# Mutations in a minibinder against a DUF4157 domain-containing protein

The target is a DUF4157 domain-containing protein from Micromonosporaceae.

Target sequence: MRTTLTWLNGTTLAALVLCTATRTRLVRGPGGVYVAGGYRLRVPKQSCFTVGTVVFTKRPAGWLLDPDREELLAHETRHVAQYAVLGLFFFPLYAAASAYSYLMTGGYGCRNFFEQNAGLAAGGYRQLPLRPWAARTGSLIGRAASSASRRRGGSPSPR

Starting binder sequence: SFEMQIQRHMAILRELIRIANAGQEFVKDRPELEEPKEDIAELRKVFVRVYGTLADMYAALERGESAAQILERLARRVANN

Predicted starting complex, target first:
Amino acid sequence: MRTTLTWLNGTTLAALVLCTATRTRLVRGPGGVYVAGGYRLRVPKQSCFTVGTVVFTKRPAGWLLDPDREELLAHETRHVAQYAVLGLFFFPLYAAASAYSYLMTGGYGCRNFFEQNAGLAAGGYRQLPLRPWAARTGSLIGRAASSASRRRGGSPSPR
Amino acid sequence: SFEMQIQRHMAILRELIRIANAGQEFVKDRPELEEPKEDIAELRKVFVRVYGTLADMYAALERGESAAQILERLARRVANN
């Protein structure tokens, strides 16, 4: 039972504290998931995010609970399982994955392993190209790696 | 125990604040990263607020309140927001 595990490992407690700190109200959702609608802070920038068994949204809770958002809610519910497995360690790992995705693309989610694991399209994430400076850095790393390893068929970067 | 969970949460938040501070230093002189400057600052503020809430809960434990009292008060506040 993933919901019980998120209570036992403290991740749902973290969600309740966040609701208190941001004055966000909970309502009950399906399958032991709760929805915190009307999240009013600018970060995270995504329309929905999950902590423990609580799915936060900047929209009203009814918006997320509408059957038209079934796939989005399913995406967020997969994060509940990630919290159940990883506990409080999920927070720093997710933060690092988000920082990596942002530094490489400008989008917090598209290169974040946890978001890729939950399903990018179902979560409303788009693939983003590398930032120009990140693409330049990656080209330099690619040339260095090709030189160091002498791999036949290495892909020189077209401009 | 509940006290240990609060202490663990506070330790995680302290590290997240440390990471946010480092991120602010990384982006401060890079104009192409202006949006991350604001995002990191907002995240840091959220982390500080959550830490403060946890610290208040810990202080309540030290004053002798039970975990059940603290959790019930938290749940009522969240339900009535």

All structures and all effects of mutation described here are computed predictions, not measurements.

## L16P and E32F

The first variant carries L16P in binder helix 1 and E32F in a loop, and is predicted to destabilize the complex severely. Neither original residue touches the target steadily, yet the variant cannot be placed on it reliably. Proline lacks the backbone NH that a helix needs, so damage to the binder's fold is a plausible cause. The starting design remains the incumbent, the best so far.

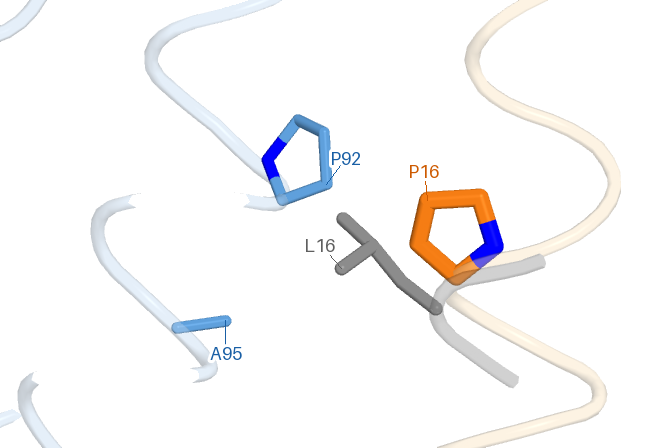
L16P is overlaid on the earlier pose near target P92 and A95, with the old side chain gray, the new one orange and target residues blue. Each close-up shows one of several predicted models, with close polar atoms joined by dashes; a bond that most other predictions lack is treated as absent in the text.

## E42K and L43R

Together, E42K and L43R in helix 2 are predicted to destabilize the complex greatly. In the incumbent, E42 rests against target R42 and V43, and L43 against target V43. The variant's position is uncertain, but two new positive charges probably suit this basic target loop poorly. Neither mutation is kept.

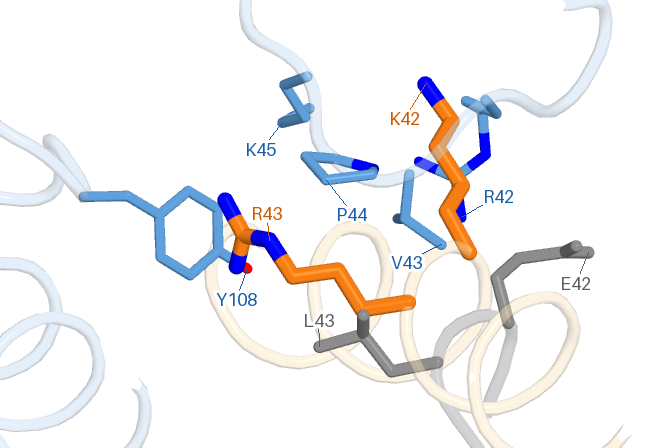
E42K and L43R are overlaid on the earlier pose beside target R42, V43 and K45.

## E38R and A79M

Combining E38R in helix 2 with A79M in helix 3 is predicted to stabilize the complex. M79 preserves the backbone hydrogen bond to target R25, and its longer side chain reaches target L26 and Y34. R38 loses a backbone hydrogen bond to target R42 and puts a like charge beside it. The nonpolar packing is the easier explanation, although neither mutation is tested alone. This variant becomes the incumbent.

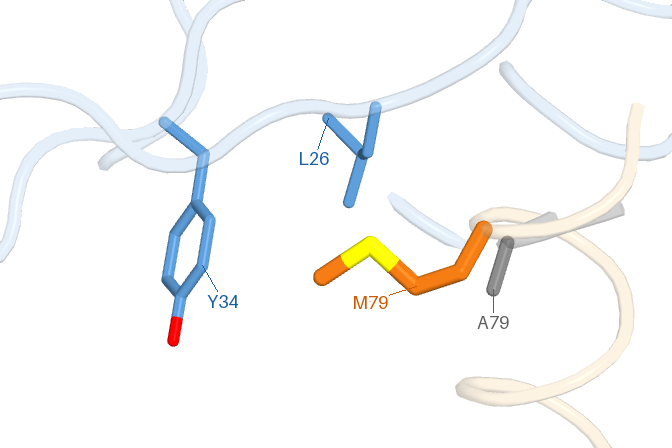
A79M is shown with target L26 and Y34.

## L74K and R77L

The helix 3 mutations L74K and R77L are predicted to destabilize the complex and are dropped. K74 still meets target L16 and adds target T20, while L77 gives up arginine's contact with that threonine. The cost may come from this loss or from placing a charge near a nonpolar surface.

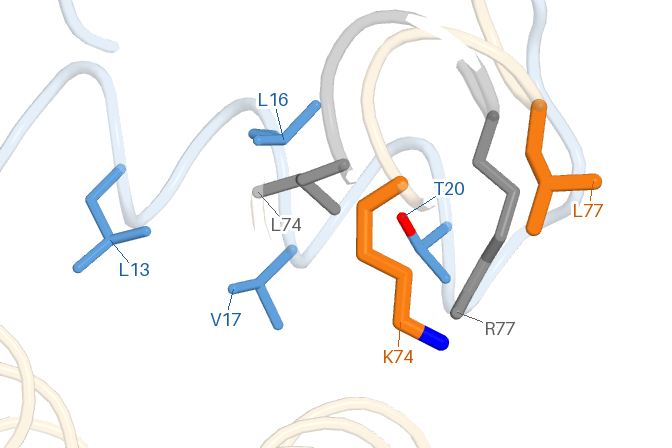
L74K and R77L are shown with target L13, L16, V17 and T20.

## Q5M and K45T

A variant with Q5M in helix 1 and K45T in helix 2 is predicted to stabilize the complex. Q5 hydrogen-bonds to the backbone of target L8, whereas M5 lies against target G10 and L13, a surface suited to a flexible nonpolar chain. Binder position 45 has no lasting contact in either form, though an indirect effect is possible. Both mutations enter the incumbent.

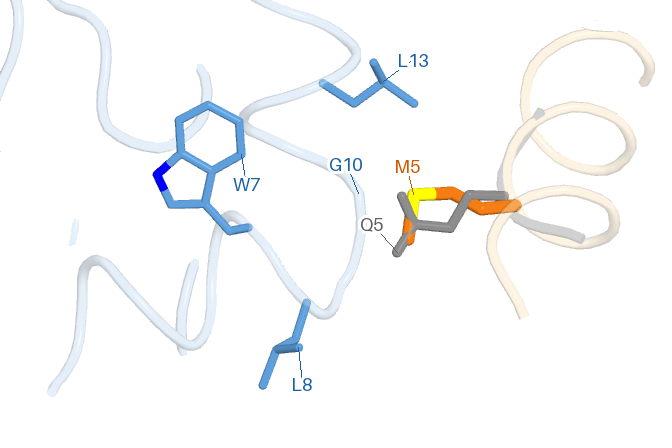
Q5M is shown with target W7, L8, G10 and L13.

## M5Y and V78S

M5Y with the helix 3 mutation V78S is predicted to destabilize the complex strongly. Serine retains contact with target L26 but loses valine's packing against target L16 and C19. Y5 hydrogen-bonds to the backbone of target G10 and A14, while binder H9 loses its own bond to that glycine. Either disturbance could matter, and the incumbent stands.

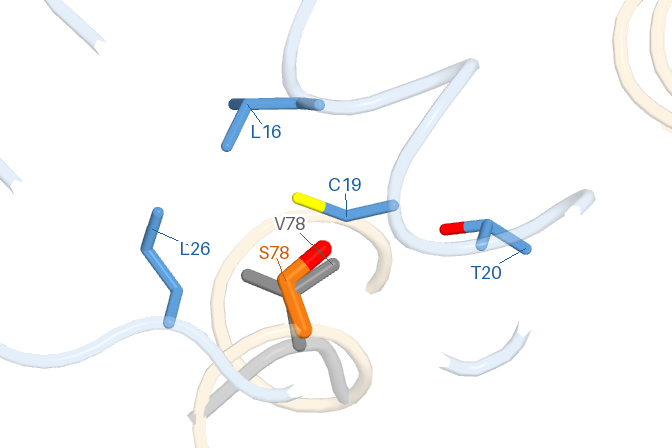
V78S is shown with target L16, C19, T20 and L26.

## V50I and L74F

Enlarging two side chains, through V50I in helix 2 and L74F in helix 3, is predicted to destabilize the complex markedly. I50 keeps target V17 and adds target L18, but F74 shifts from target L16 to T20, and binder M79 loses its backbone bond to target R25. The extra bulk may unseat helix 3. Both mutations are discarded.

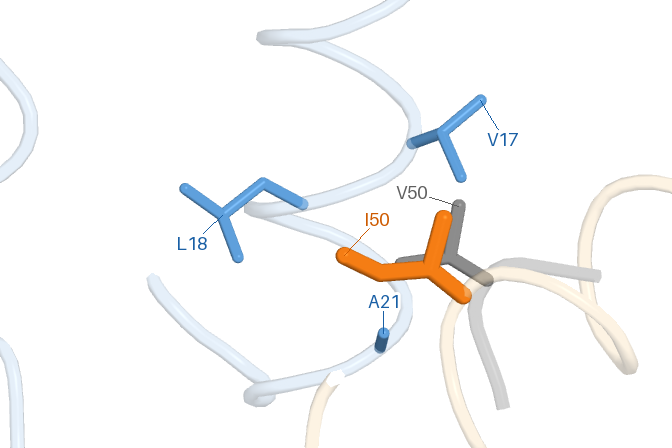
V50I is shown with target V17, L18 and A21.

## H9Q and M79F

H9Q in helix 1, paired with M79F, is predicted to destabilize the complex. Glutamine keeps histidine's hydrogen bond to the backbone of target G10 but no longer packs against target G10 or L88. F79 still meets target L26 and Y34, yet its backbone bond to target R25 disappears. Both sites seem to fit less closely, and the incumbent is unchanged.

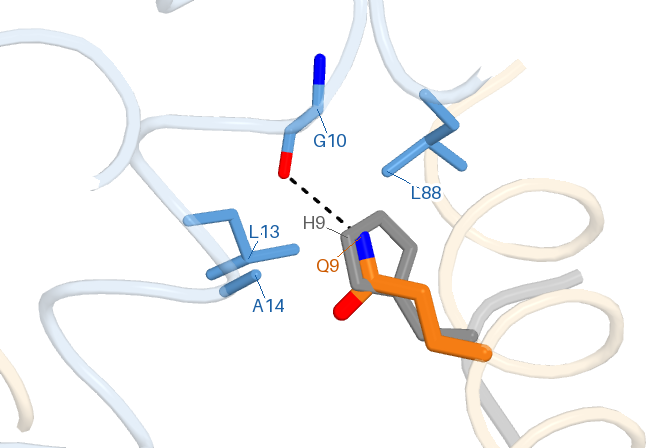
H9Q is shown with target G10, L13, A14 and L88.

## M5Q and H9Q

The pair M5Q and H9Q is predicted to destabilize the complex and is set aside. Q5 and Q9 hydrogen-bond to the backbone of target L8 and G10, respectively, but the packing against target G10, L13, A14 and L88 is gone. Hydrogen bonds alone apparently do not replace it.

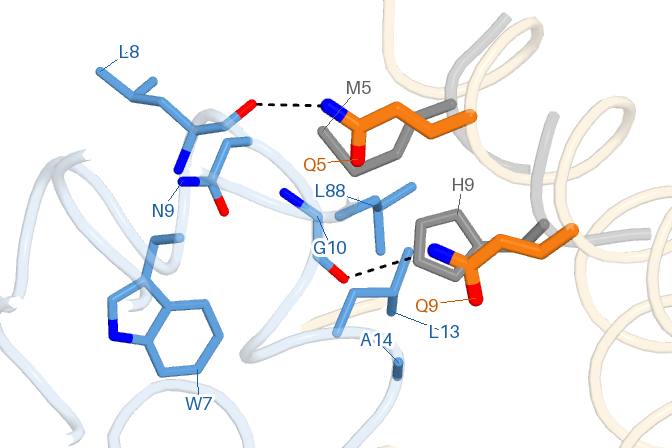
M5Q and H9Q are shown with target L8, G10, L13, A14 and L88.

## M5Q and T53V

When M5Q accompanies T53V in helix 2, the predicted stability is about the same. Position 5 trades contact with target L13 for a bond to the backbone of target L8. V53 extends threonine's packing from target V17 to T20 and A21. The effects may cancel, or both may be small. The incumbent keeps M5 and T53.

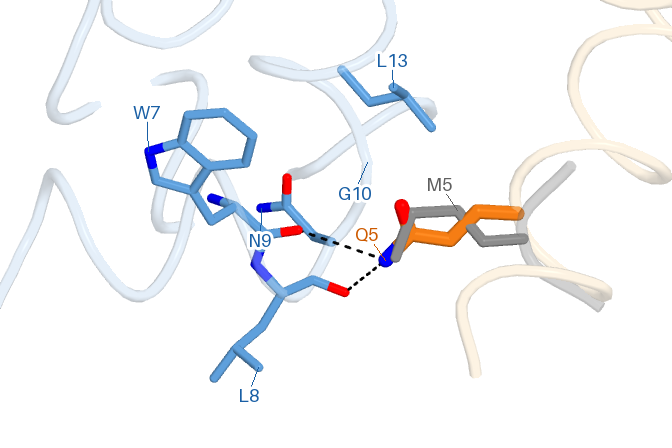
M5Q is shown with target L8, G10 and L13.

## E35L and V46G

E35L and V46G, both in helix 2, are predicted to destabilize the complex sharply. Leucine cannot form glutamate's salt bridges with target R42 and K45. Glycine loses valine's contact with target T22, only grazes target A21, and may also loosen the helix. Neither is carried forward.

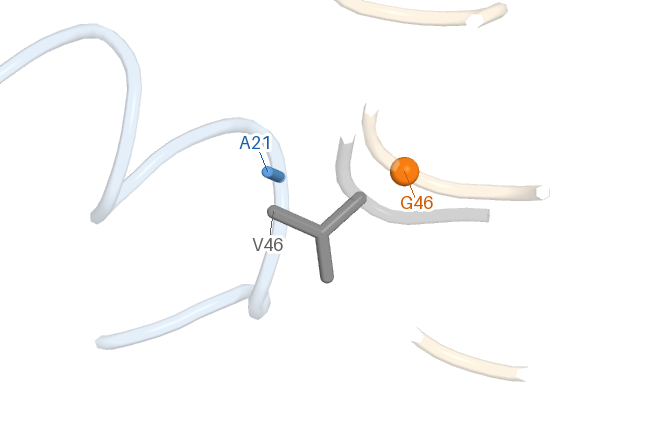
V46G is shown near target A21, with the old binder overlaid on the new pose.

## D39Y and R49V

Introducing D39Y and R49V into helix 2 is predicted to destabilize the complex greatly. Y39 lies against target V43, K45 and Y108 but forfeits aspartate's salt bridges to target R42 and K45. V49 touches target A21 without arginine's hydrogen bond to its backbone. The new packing seems a poor exchange for these polar contacts, and the incumbent stays.

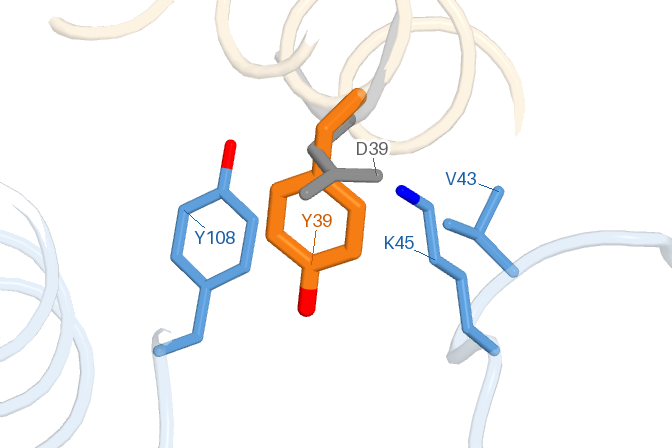
D39Y is shown with target V43, K45 and Y108, with the old binder overlaid on the new pose.

## H9V and N81A

H9V and the C-terminal mutation N81A are predicted to destabilize the complex severely. V9 touches only target L88 and cannot replace histidine's hydrogen bond. N81 bonds to the backbone of target C19 and T24 and rests along target R23 to R25, all of which alanine loses. The variant probably weakens two anchors and is rejected.

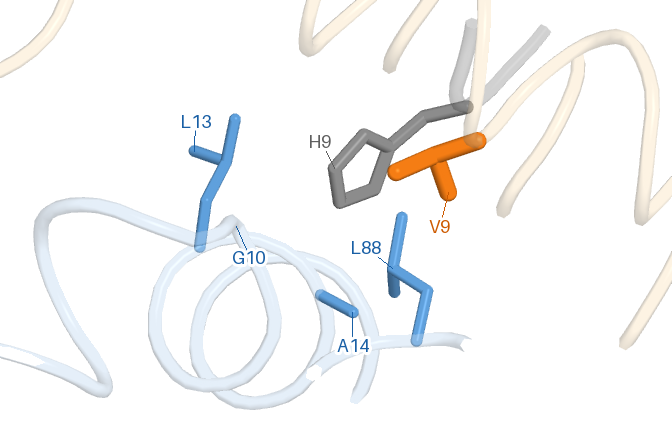
H9V is shown with target G10, L13, A14 and L88.

## V46F and V78Q

The combination of V46F and V78Q is predicted to destabilize the complex strongly and is not retained. In the incumbent, V46 meets target T22, and V78 sits among target L16, C19 and L26. No dependable arrangement emerges for the variant, so crowding by phenylalanine and a polar mismatch from glutamine remain conjectures.

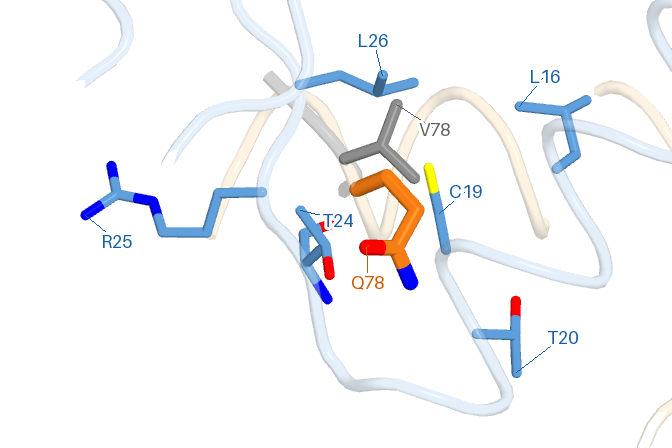
V78Q is shown with target L16, C19 and L26.

## F2Y and R38S

F2Y in helix 1, together with R38S, is predicted to destabilize the complex markedly. Position 2 loses only a glancing contact with target L13. S38 removes a like charge near target R42 and hydrogen-bonds to that residue, which looks favorable. The contacts do not explain this result. The incumbent keeps F2 and R38.

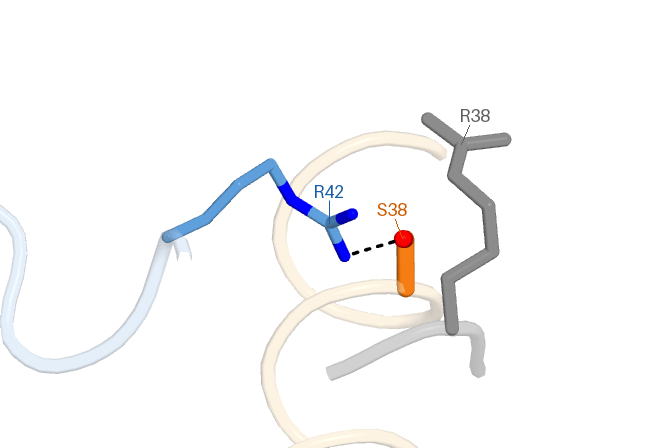
R38S is shown with target R42.

## D39T and N81I

A variant bearing D39T and N81I is predicted to destabilize the complex sharply. T39 makes hydrogen bonds to target R42 and K45 in place of salt bridges. I81 lacks the amide that bonds to the backbone of target C19 and T24, and makes no persistent contact. Both losses plausibly contribute, and neither mutation is kept.

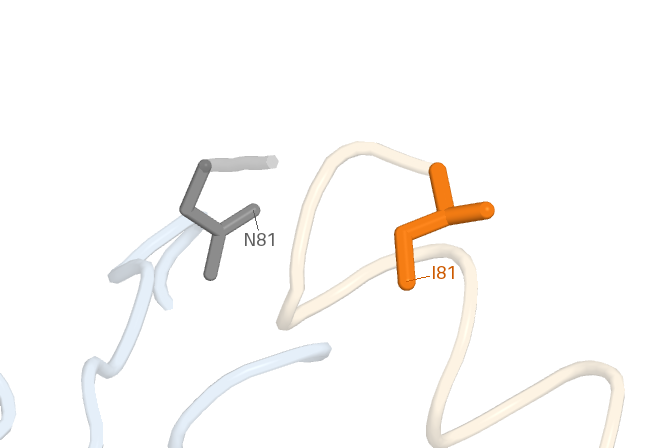
N81I is shown with the old binder overlaid on the new pose and no target residue close enough to draw.

## V50A and A75M

V50A in helix 2 and A75M in helix 3 are together predicted to stabilize the complex. A75 has no steady contact, whereas M75 reaches a hydrophobic patch formed by target W7, L16, L26 and Y34. A50 only brushes target V17 and A21, while nearby binder T53 gains packing and a hydrogen bond with target T20. Covering the patch probably helps, though alanine may also allow a closer fit. The variant becomes the incumbent.

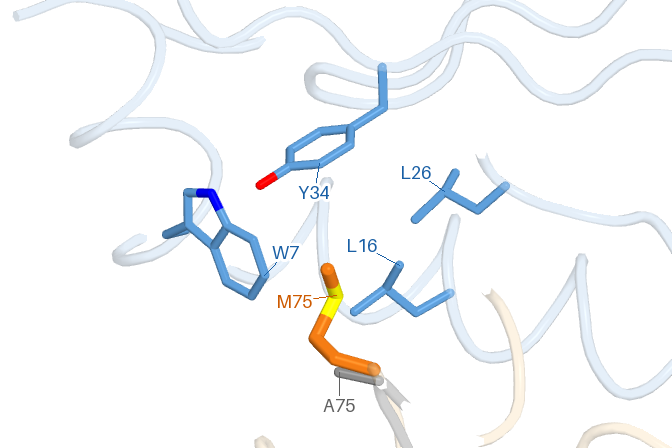
A75M is shown with target W7, L16, L26 and Y34.

## Q5M, E38R, K45T, V50A, A75M and A79M together

The best design of the series carries these six mutations, and its complex is predicted to be far more stable than that of the starting design.

Final binder sequence: SFEMMIQRHMAILRELIRIANAGQEFVKDRPELEEPKRDIAELRTVFVRAYGTLADMYAALERGESAAQILERLMRRVMNN

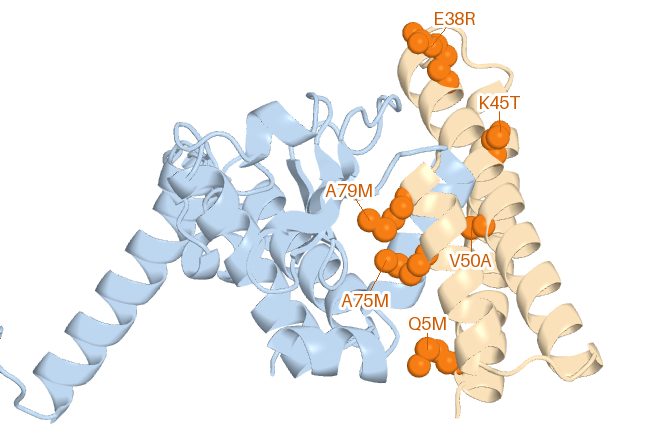
The whole final complex has the target in pale blue, the binder in pale orange and the side chains that differ from the start as orange spheres.

The predictions favor nonpolar side chains on helix 3, with L74, M75, V78 and M79 covering the surface around target L16 and L26. On helix 1 they favor H9, which both packs and hydrogen-bonds at target G10, and less clearly M5 beside target L13. Helix 2 fares best with acidic E35 and D39 facing the basic loop around target R42, nonpolar L43 against target V43, and compact side chains at positions 46, 50 and 53. At the C terminus, the amide of N81 suits the target's exposed backbone.

Because the mutations come in pairs, each preference is an inference. With that caution, the predictions argue against proline or glycine within the helices, positive charge at binder positions 42, 43 and 74, polar residues at 78, and extra bulk at 46, 50 and 74. They favor extending hydrophobic contact from helix 3 while preserving the polar contacts of H9, E35, D39 and N81.